# Redesigning a minibinder against a phage tail protein

A tryptophan on a beta strand was the most distinctive residue of this binding site, offering a broad aromatic face for packing and a ring NH for hydrogen bonding. It belonged to the target, a phage tail protein from Gammaproteobacteria, or possibly one domain of it. All structures and binding outcomes here were computed, and none came from an experiment.

Target sequence: MSTKITSSGSLDAGSLGRLPTKEGGTIHFGGYKREAVIGDNGVLGYTEIFESAPSIKVTITHSNSTDEKNIQNFVGENLTLSLNSGKKYTLMGAWTSDPLEVSIKDGQLDVLFVGTELIPL

Starting minibinder, 64 residues: SPELERELEELLAAYQSQAASYRRQIAEAEKTSEKEAKRLRKEKFVMQRNSARRISKVRREIAQ

This is the structural model for those sequences.
């Protein structure tokens, strides 16, 4: 029995359907961290500090069929990322985080999807 | 309903304007103060999560 190594994945973006993603992409798991609350006599306890939101960044092939407006307006839907290693993740309640920029030279655009929770399936 | 469609358009426009503003502010903060950049990233997340909730609600009402 051997371990399969992740090298690619496919992204199902809800109402947008399967996006034509290029190889690559990044999963950011996000979360909170705990920081000590320091008093005059040492540690009093901790607080939870938001560190970063979970996100999925992909590069999408741009063509005459690309619906930039709907990608930019993608809000509040779940994304499913299926990796060729067999791992799958759902990014819950996701949205397109930044304005889109199309690389005319490379025929592509990068999209950063941010969500409320990243759940392993 | 024409009222709901107009509300959706306004919410999406505000969302896009805010996203652009945060992207610029965060990029600038990353040059000088990681503390400020972290504050802005959290603020952006909270604002976008709230906008997403509102937009999703309006979209569901339109689809009824």
């Amino acid at each position: 029995m051997s371990t399969k190594i992740t090298s690619s994945g496919s992204l199902d973006a809800g109402s947008l359907g399967r996006l034509p993603t290029k190889e690559g992409g990044t999963i950011h798991f996000g979360g909170y961290k705990r920081e000590a609350v320091i008093g005059d006599n040492g540690v009093l306890g901790y607080t939870e500090i938001f560190e970063s939101a979970p996100s999925i960044k992909v590069t999408i092939t741009h063509s005459n069929s690309t619906d930039e407006k709907n990608i930019q307006n993608f809000v509040g839907e779940n994304l499913t990322l299926s990796l060729n290693s067999g791992k799958k993740y759902t990014l819950m309640g996701a949205w397109t985080s930044d304005p889109l920029e199309v690389s005319i030279k490379d025929g592509q655009l990068d999209v950063l999807f941010v969500g409320t929770e990243l759940i392993p399936l | 309903s024409p009222e709901l469609e107009r509300e959706l358009e306004e919410l999406l426009a505000a969302y896009q304007s805010q996203a652009a503003s945060y992207r610029r502010q965060i990029a600038e903060a990353e040059k000088t103060s990681e503390k400020e950049a972290k504050r802005l990233r959290k603020e952006k997340f909270v604002m976008q999560r709230n906008s997403a909730r509102r937009i999703s609600k309006v979209r569901r009402e339109i689809a009824q």

The binder laid two helices against the target. From helix 2, F45, Q48 and R49 gathered around that tryptophan, W95, while K42 met target F50, and I55 and R59 reached target V75. From helix 1, L12, Y15, Q16 and R23 engaged the target around Q72 to V75 and T96 to E101.

Each variant was made from the parent sequence, meaning the best design up to that point. Changes always refer to binder residues.

## 1. K42L, F45M and Q48L

If K42L, F45M and Q48L were made together, binding would probably be severely compromised. In the parent sequence, K42 rested on target F50, and F45 nestled among target F50, A53, W95 and V114. Binder Q48 lay against target W95 and hydrogen-bonded to both it and the S97 backbone.

The variant could not be placed reliably on the target, so its contacts were unknown. Methionine lacks a flat ring and leucine cannot make glutamine's hydrogen bonds, but the loss could not be assigned to any one change.

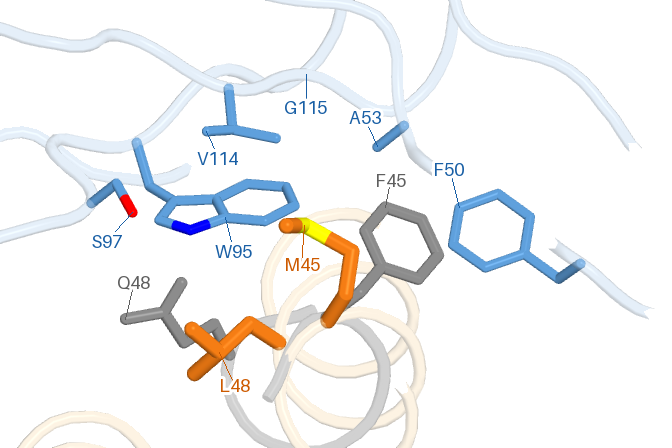
F45M and Q48L, with old side chains in gray and new ones in orange, beside target F50, W95, S97 and V114 in blue. These views use one predicted model apiece and draw its polar contacts as dashes; the description keeps to bonds found in a majority of the models.

## 2. A52L

A52L was strongly unfavorable for predicted binding. This helix 2 alanine only grazed target V75, G76 and W95, and with leucine there, no dependable binding arrangement emerged. Sparse contact can look like spare room, but the methyl group probably sat where the helix ran too close to the target for a bulkier side chain.

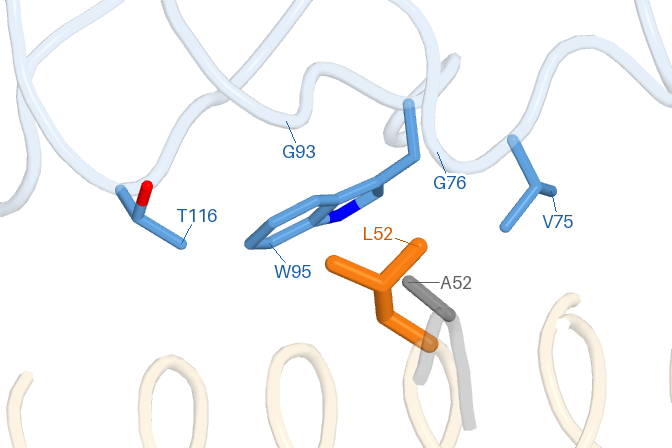
A52L beside target V75, G76 and W95.

## 3. F45A, V58I and R59M

The variant with F45A, V58I and R59M, set against the parent sequence, was a much weaker predicted binder. Alanine removed the ring that had filled the hydrophobic patch around target F50 and W95. Methionine took away the polar tip of R59, which had hydrogen-bonded to the target backbone at N73 and V75. Binder V58 had no lasting contact, making the other two changes the likelier causes, although the new complex was too uncertain to inspect.

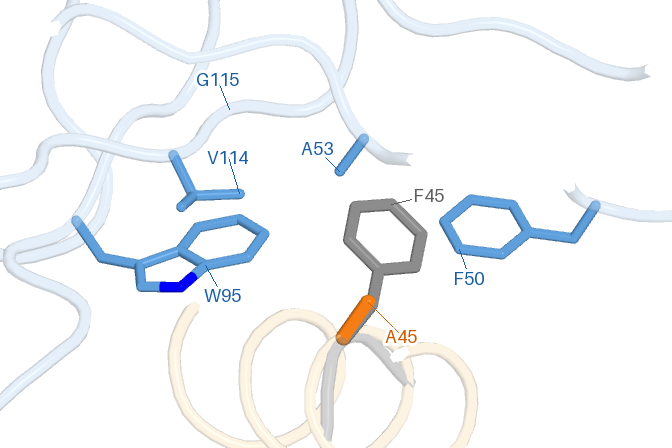
F45A overlaid on the parent's pose, with target F50, A53, W95 and V114.

## 4. Q16D, A19T and K42Y

With Q16D, A19T and K42Y in place, binding would probably be badly impaired. Binder Q16 had hydrogen-bonded to target Q72 and N73, A19 had brushed target S97 and P99, and K42 had leaned on target F50. The variant found no trustworthy position. Aspartate brought a shorter, negatively charged side chain, while threonine and tyrosine added bulk, so either charge or crowding could have been responsible.

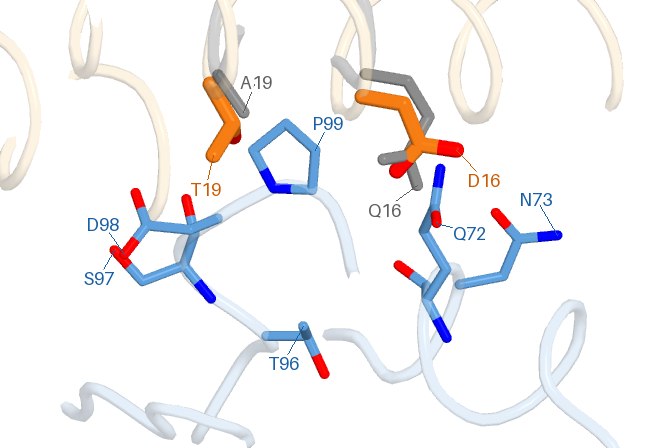
Q16D and A19T overlaid on the parent's pose, with target Q72, N73, S97 and P99.

## 5. F45D

F45D alone was highly unfavorable for modelled binding. It replaced the ring lying against target F50, A53, W95 and V114 with a small carboxylate, and no credible complex remained. This isolated position 45 as a sensitive one. The likely cost was twofold: hydrophobic packing disappeared, and burying aspartate would mean stripping water from a charge with little to compensate.

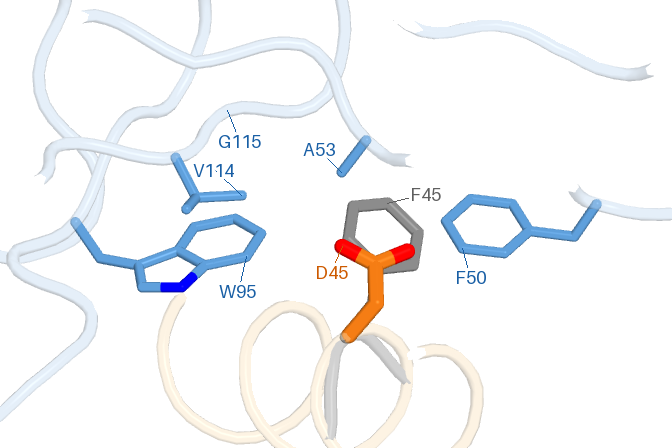
F45D superimposed on the parent's pose, among target F50, A53, W95 and V114.

## 6. Q48R

The Q48R variant was predicted to bind far more weakly than the parent sequence. Glutamine had combined packing against target W95 with hydrogen bonds to that residue and the S97 backbone, whereas arginine left the binder's placement unresolved. An amide can both donate and accept hydrogen bonds. Arginine's longer, charged side chain only donates, and it probably could not reproduce the fit.

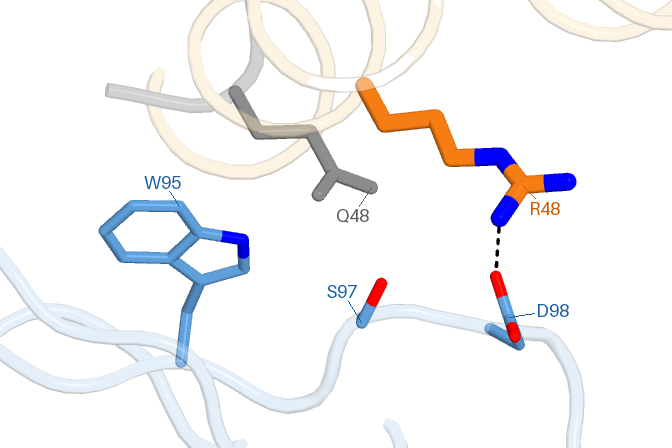
Q48R near target W95, S97 and D98.

## 7. Y15L, R23T and Q48Y

If Y15L, R23T and Q48Y were introduced, binding would be expected to fall sharply. Binder Y15 had touched target V75 and hydrogen-bonded to the T96 backbone. Binder R23 had lain along target D98, bonded to the P99 backbone and formed a salt bridge with E101. Both replacements shortened the reach of helix 1, while Q48Y put a bulky ring in place of the amide beside target W95. Without a reliable complex, these effects could not be separated.

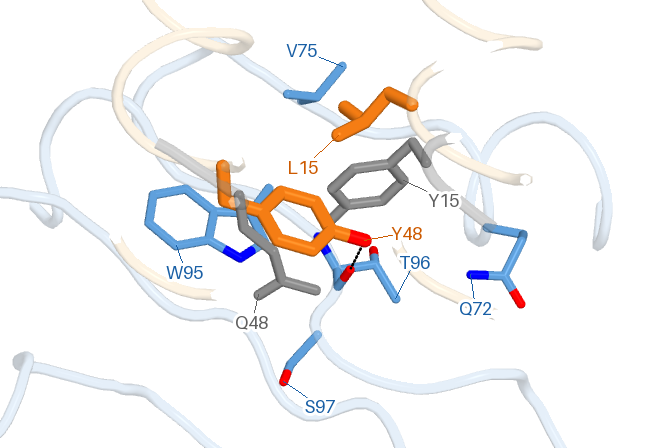
Q48Y and Y15L with target V75, W95, T96 and S97.

## 8. Q16T

Q16T had essentially no effect on predicted binding. Glutamine's hydrogen bonds to target Q72 and N73 gave way to glancing contacts with Q72, N73 and P99. Those bonds apparently contributed little overall, perhaps because water could satisfy the same groups. The change was not kept.

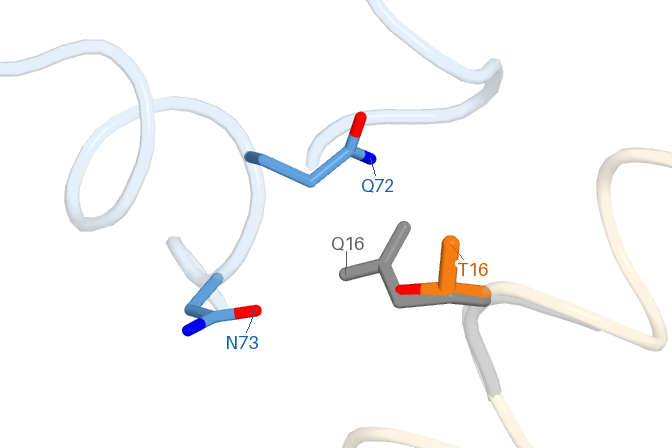
Q16T beside target Q72 and N73.

## 9. Y15M, F45I and R59E

The variant carrying Y15M, F45I and R59E was a far weaker predicted binder than the parent sequence. It lost the rings that had met target V75 and W95, and no convincing placement was found. Isoleucine is hydrophobic, but its branched shape may have been a poor substitute for phenylalanine. Glutamate also could not donate the hydrogen bonds that R59 had made to the target backbone. Any of the three might have contributed.

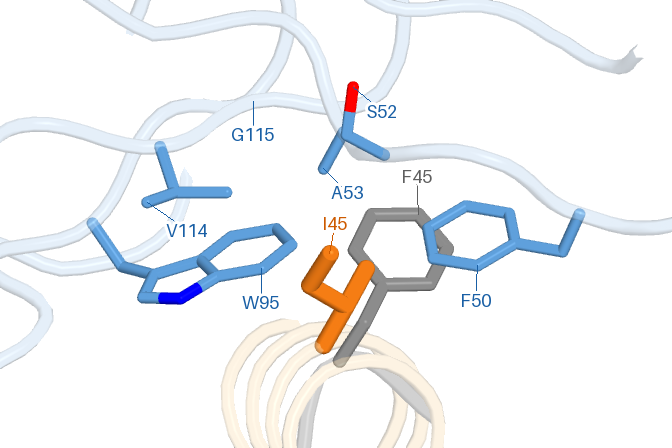
F45I overlaid on the parent's pose, with target F50, A53, W95 and V114.

## 10. K42E

If K42E were made, binding would probably be improved. Lysine had rested against target F50, yet glutamate made no consistent contact. Elsewhere, binder Q16 shifted its packing from target Q72 to N73, R23 settled against target P99, and K44 gained a hydrogen bond to the target's S97 backbone. Binder L12 lost its contact with target N73, and Y15 its bond to the target's T96 backbone.

These exchanges did not clearly explain the gain. One possibility was that a negative charge eased repulsion within the lysine- and arginine-rich helix 2. This variant became the parent sequence.

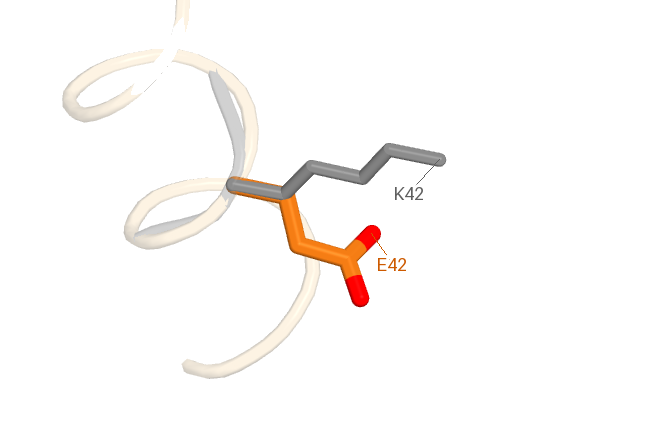
K42E, with the old binder laid onto the new pose and no target residue close enough to draw.

## 11. Y15I, K44Q and Q48H

Together, Y15I, K44Q and Q48H were very unfavorable for computed binding. In the new parent, Y15 lay against target V75 and K44 bonded to the target's S97 backbone. Binder Q48 still held target W95, with its backbone partner now T96. The variant's position was indeterminate. Histidine can hydrogen-bond, but its rigid ring may have missed glutamine's geometry. That would fit the sensitivity seen with Q48R, though the other changes could also have mattered.

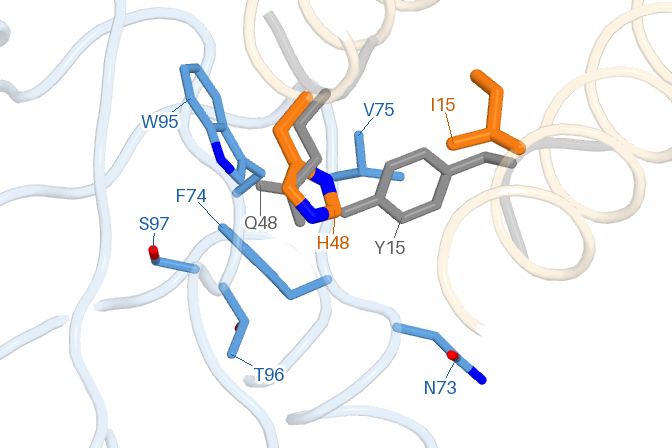
Q48H and Y15I superimposed on the parent's pose, with target V75, W95, T96 and S97.

## 12. Q16R, R49Y and S51A

The variant with Q16R, R49Y and S51A, set against the parent sequence, was a stronger predicted binder. Where binder R49 had contacted target W95, Y49 spanned target I49, W95 and T116. Nearby, binder F45 gained contact with target I49, and binder V46 with target Y46. Position 16 still rested on target N73, and position 51 still only skimmed target V75.

The tyrosine ring plausibly extended the hydrophobic interface, though it was never tested alone, and alanine's preference for helices might also have helped. All three changes were carried forward.

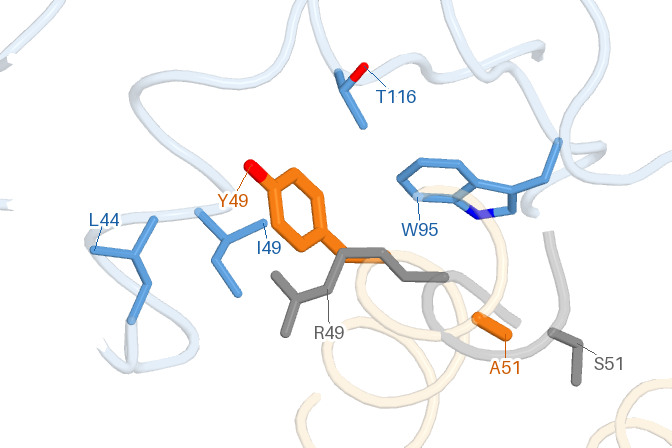
R49Y and S51A with target L44, I49, W95 and T116.

## 13. A14G, E34A and R60K

If A14G, E34A and R60K were made, binding would probably stay about the same. None of these positions engaged the target steadily before or after, which likely explained the tolerance. The parent sequence was retained.

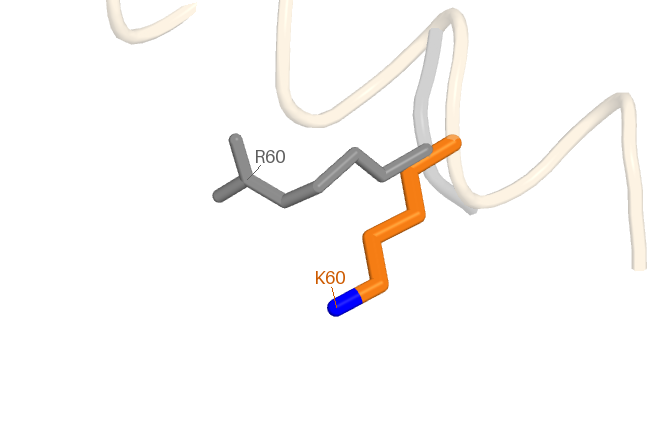
R60K, with no target residue near enough to show.

## 14. R16E, A51L and R59M

The combination of R16E, A51L and R59M was unfavorable for predicted binding. Binder R59 had hydrogen-bonded to the target backbone at V75 and G76 and formed a salt bridge with E77. Methionine kept only the packing against E77. Binder E16 gained a hydrogen bond to target N73, while L51 made no lasting contact.

Binder F45 and Y49 also lost touch with target I49, as did V46 with target Y46. Losing arginine's polar bonds was a plausible cause, but no variant isolated it. The changes were dropped.

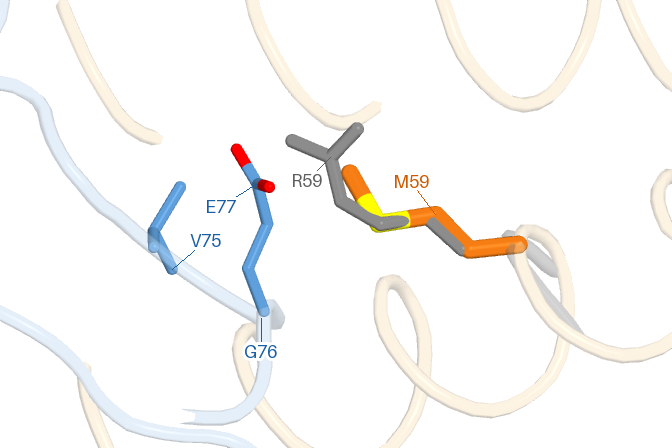
R59M beside target V75, G76 and E77.

## 15. R23L, Q48I and A52F

The variant with R23L, Q48I and A52F was computed to be a much weaker binder than the parent sequence. Binder R23 had lain against target Q72 and P99, while Q48 and A52 both touched target W95. No reliable complex emerged. Isoleucine removed the amide's hydrogen bonds, and phenylalanine probably crowded position 52, as leucine seemed to have done, although their individual costs were unknown.

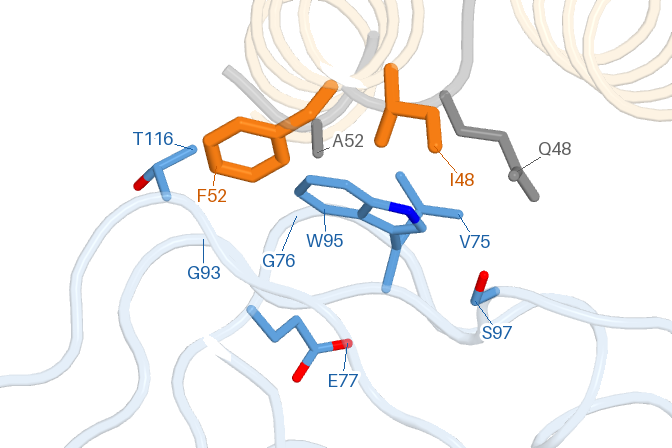
A52F and Q48I with target V75, G76, W95 and S97.

## 16. A14G, R39E and E43Q

With A14G, R39E and E43Q, binding would be expected to remain largely unchanged. Neither the old nor the new residues held a steady contact with the target. Unlike K42E, this charge reversal on helix 2 came with no benefit, at least alongside the other two changes, and none was kept.

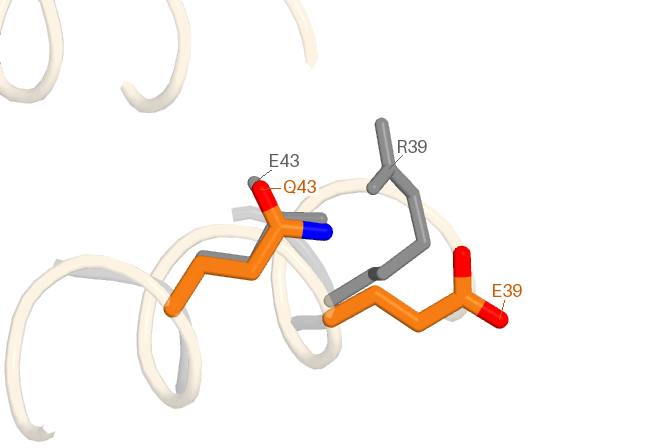
E43Q and R39E, with no target residue close enough to appear.

## What this target wants from a binder

The best design combined K42E with Q16R, R49Y and S51A. It was predicted to bind far better than the starting design, and its interface was modelled with confidence.

Final sequence: SPELERELEELLAAYRSQAASYRRQIAEAEKTSEKEAKRLREEKFVMQYNAARRISKVRREIAQ

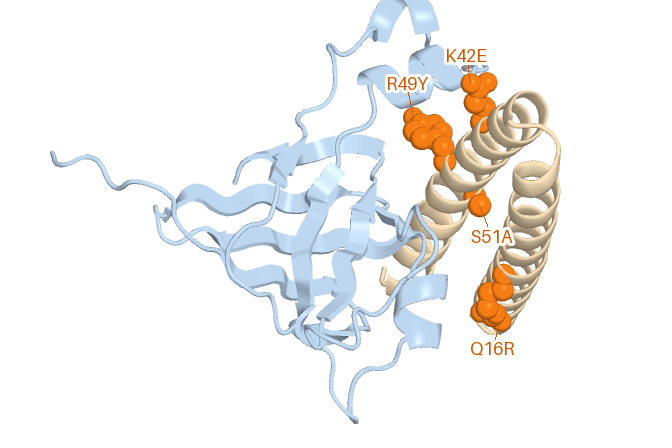
The final complex, with the target in pale blue, the binder in pale orange and the side chains changed from the start as orange spheres.

The predictions favored an interface carried by helix 2 around target W95. That meant aromatic rings at binder positions 45 and 49, with phenylalanine against target Y46, I49, F50, W95 and V114, and tyrosine against target I49, W95 and T116. They also favored glutamine at 48 to bond with the tryptophan and nearby backbone, a small alanine at 52, and arginine at 59 to reach target E77 and the adjacent backbone. Single changes supported the choices at 45, 48 and 52, while those at 49 and 59 rested on combinations.

At the edge, glutamate was preferred to lysine at binder position 42, where it touched target Y46 in the final model. On helix 1, Y15 and R23 kept contacts worth preserving, though neither was changed alone, and position 16 accommodated threonine or arginine. The predictions argued against a negative charge at 45, replacing the amide at 48 and adding bulk at 52, and, less directly, against any loss of the ring at 45 or the arginine at 59.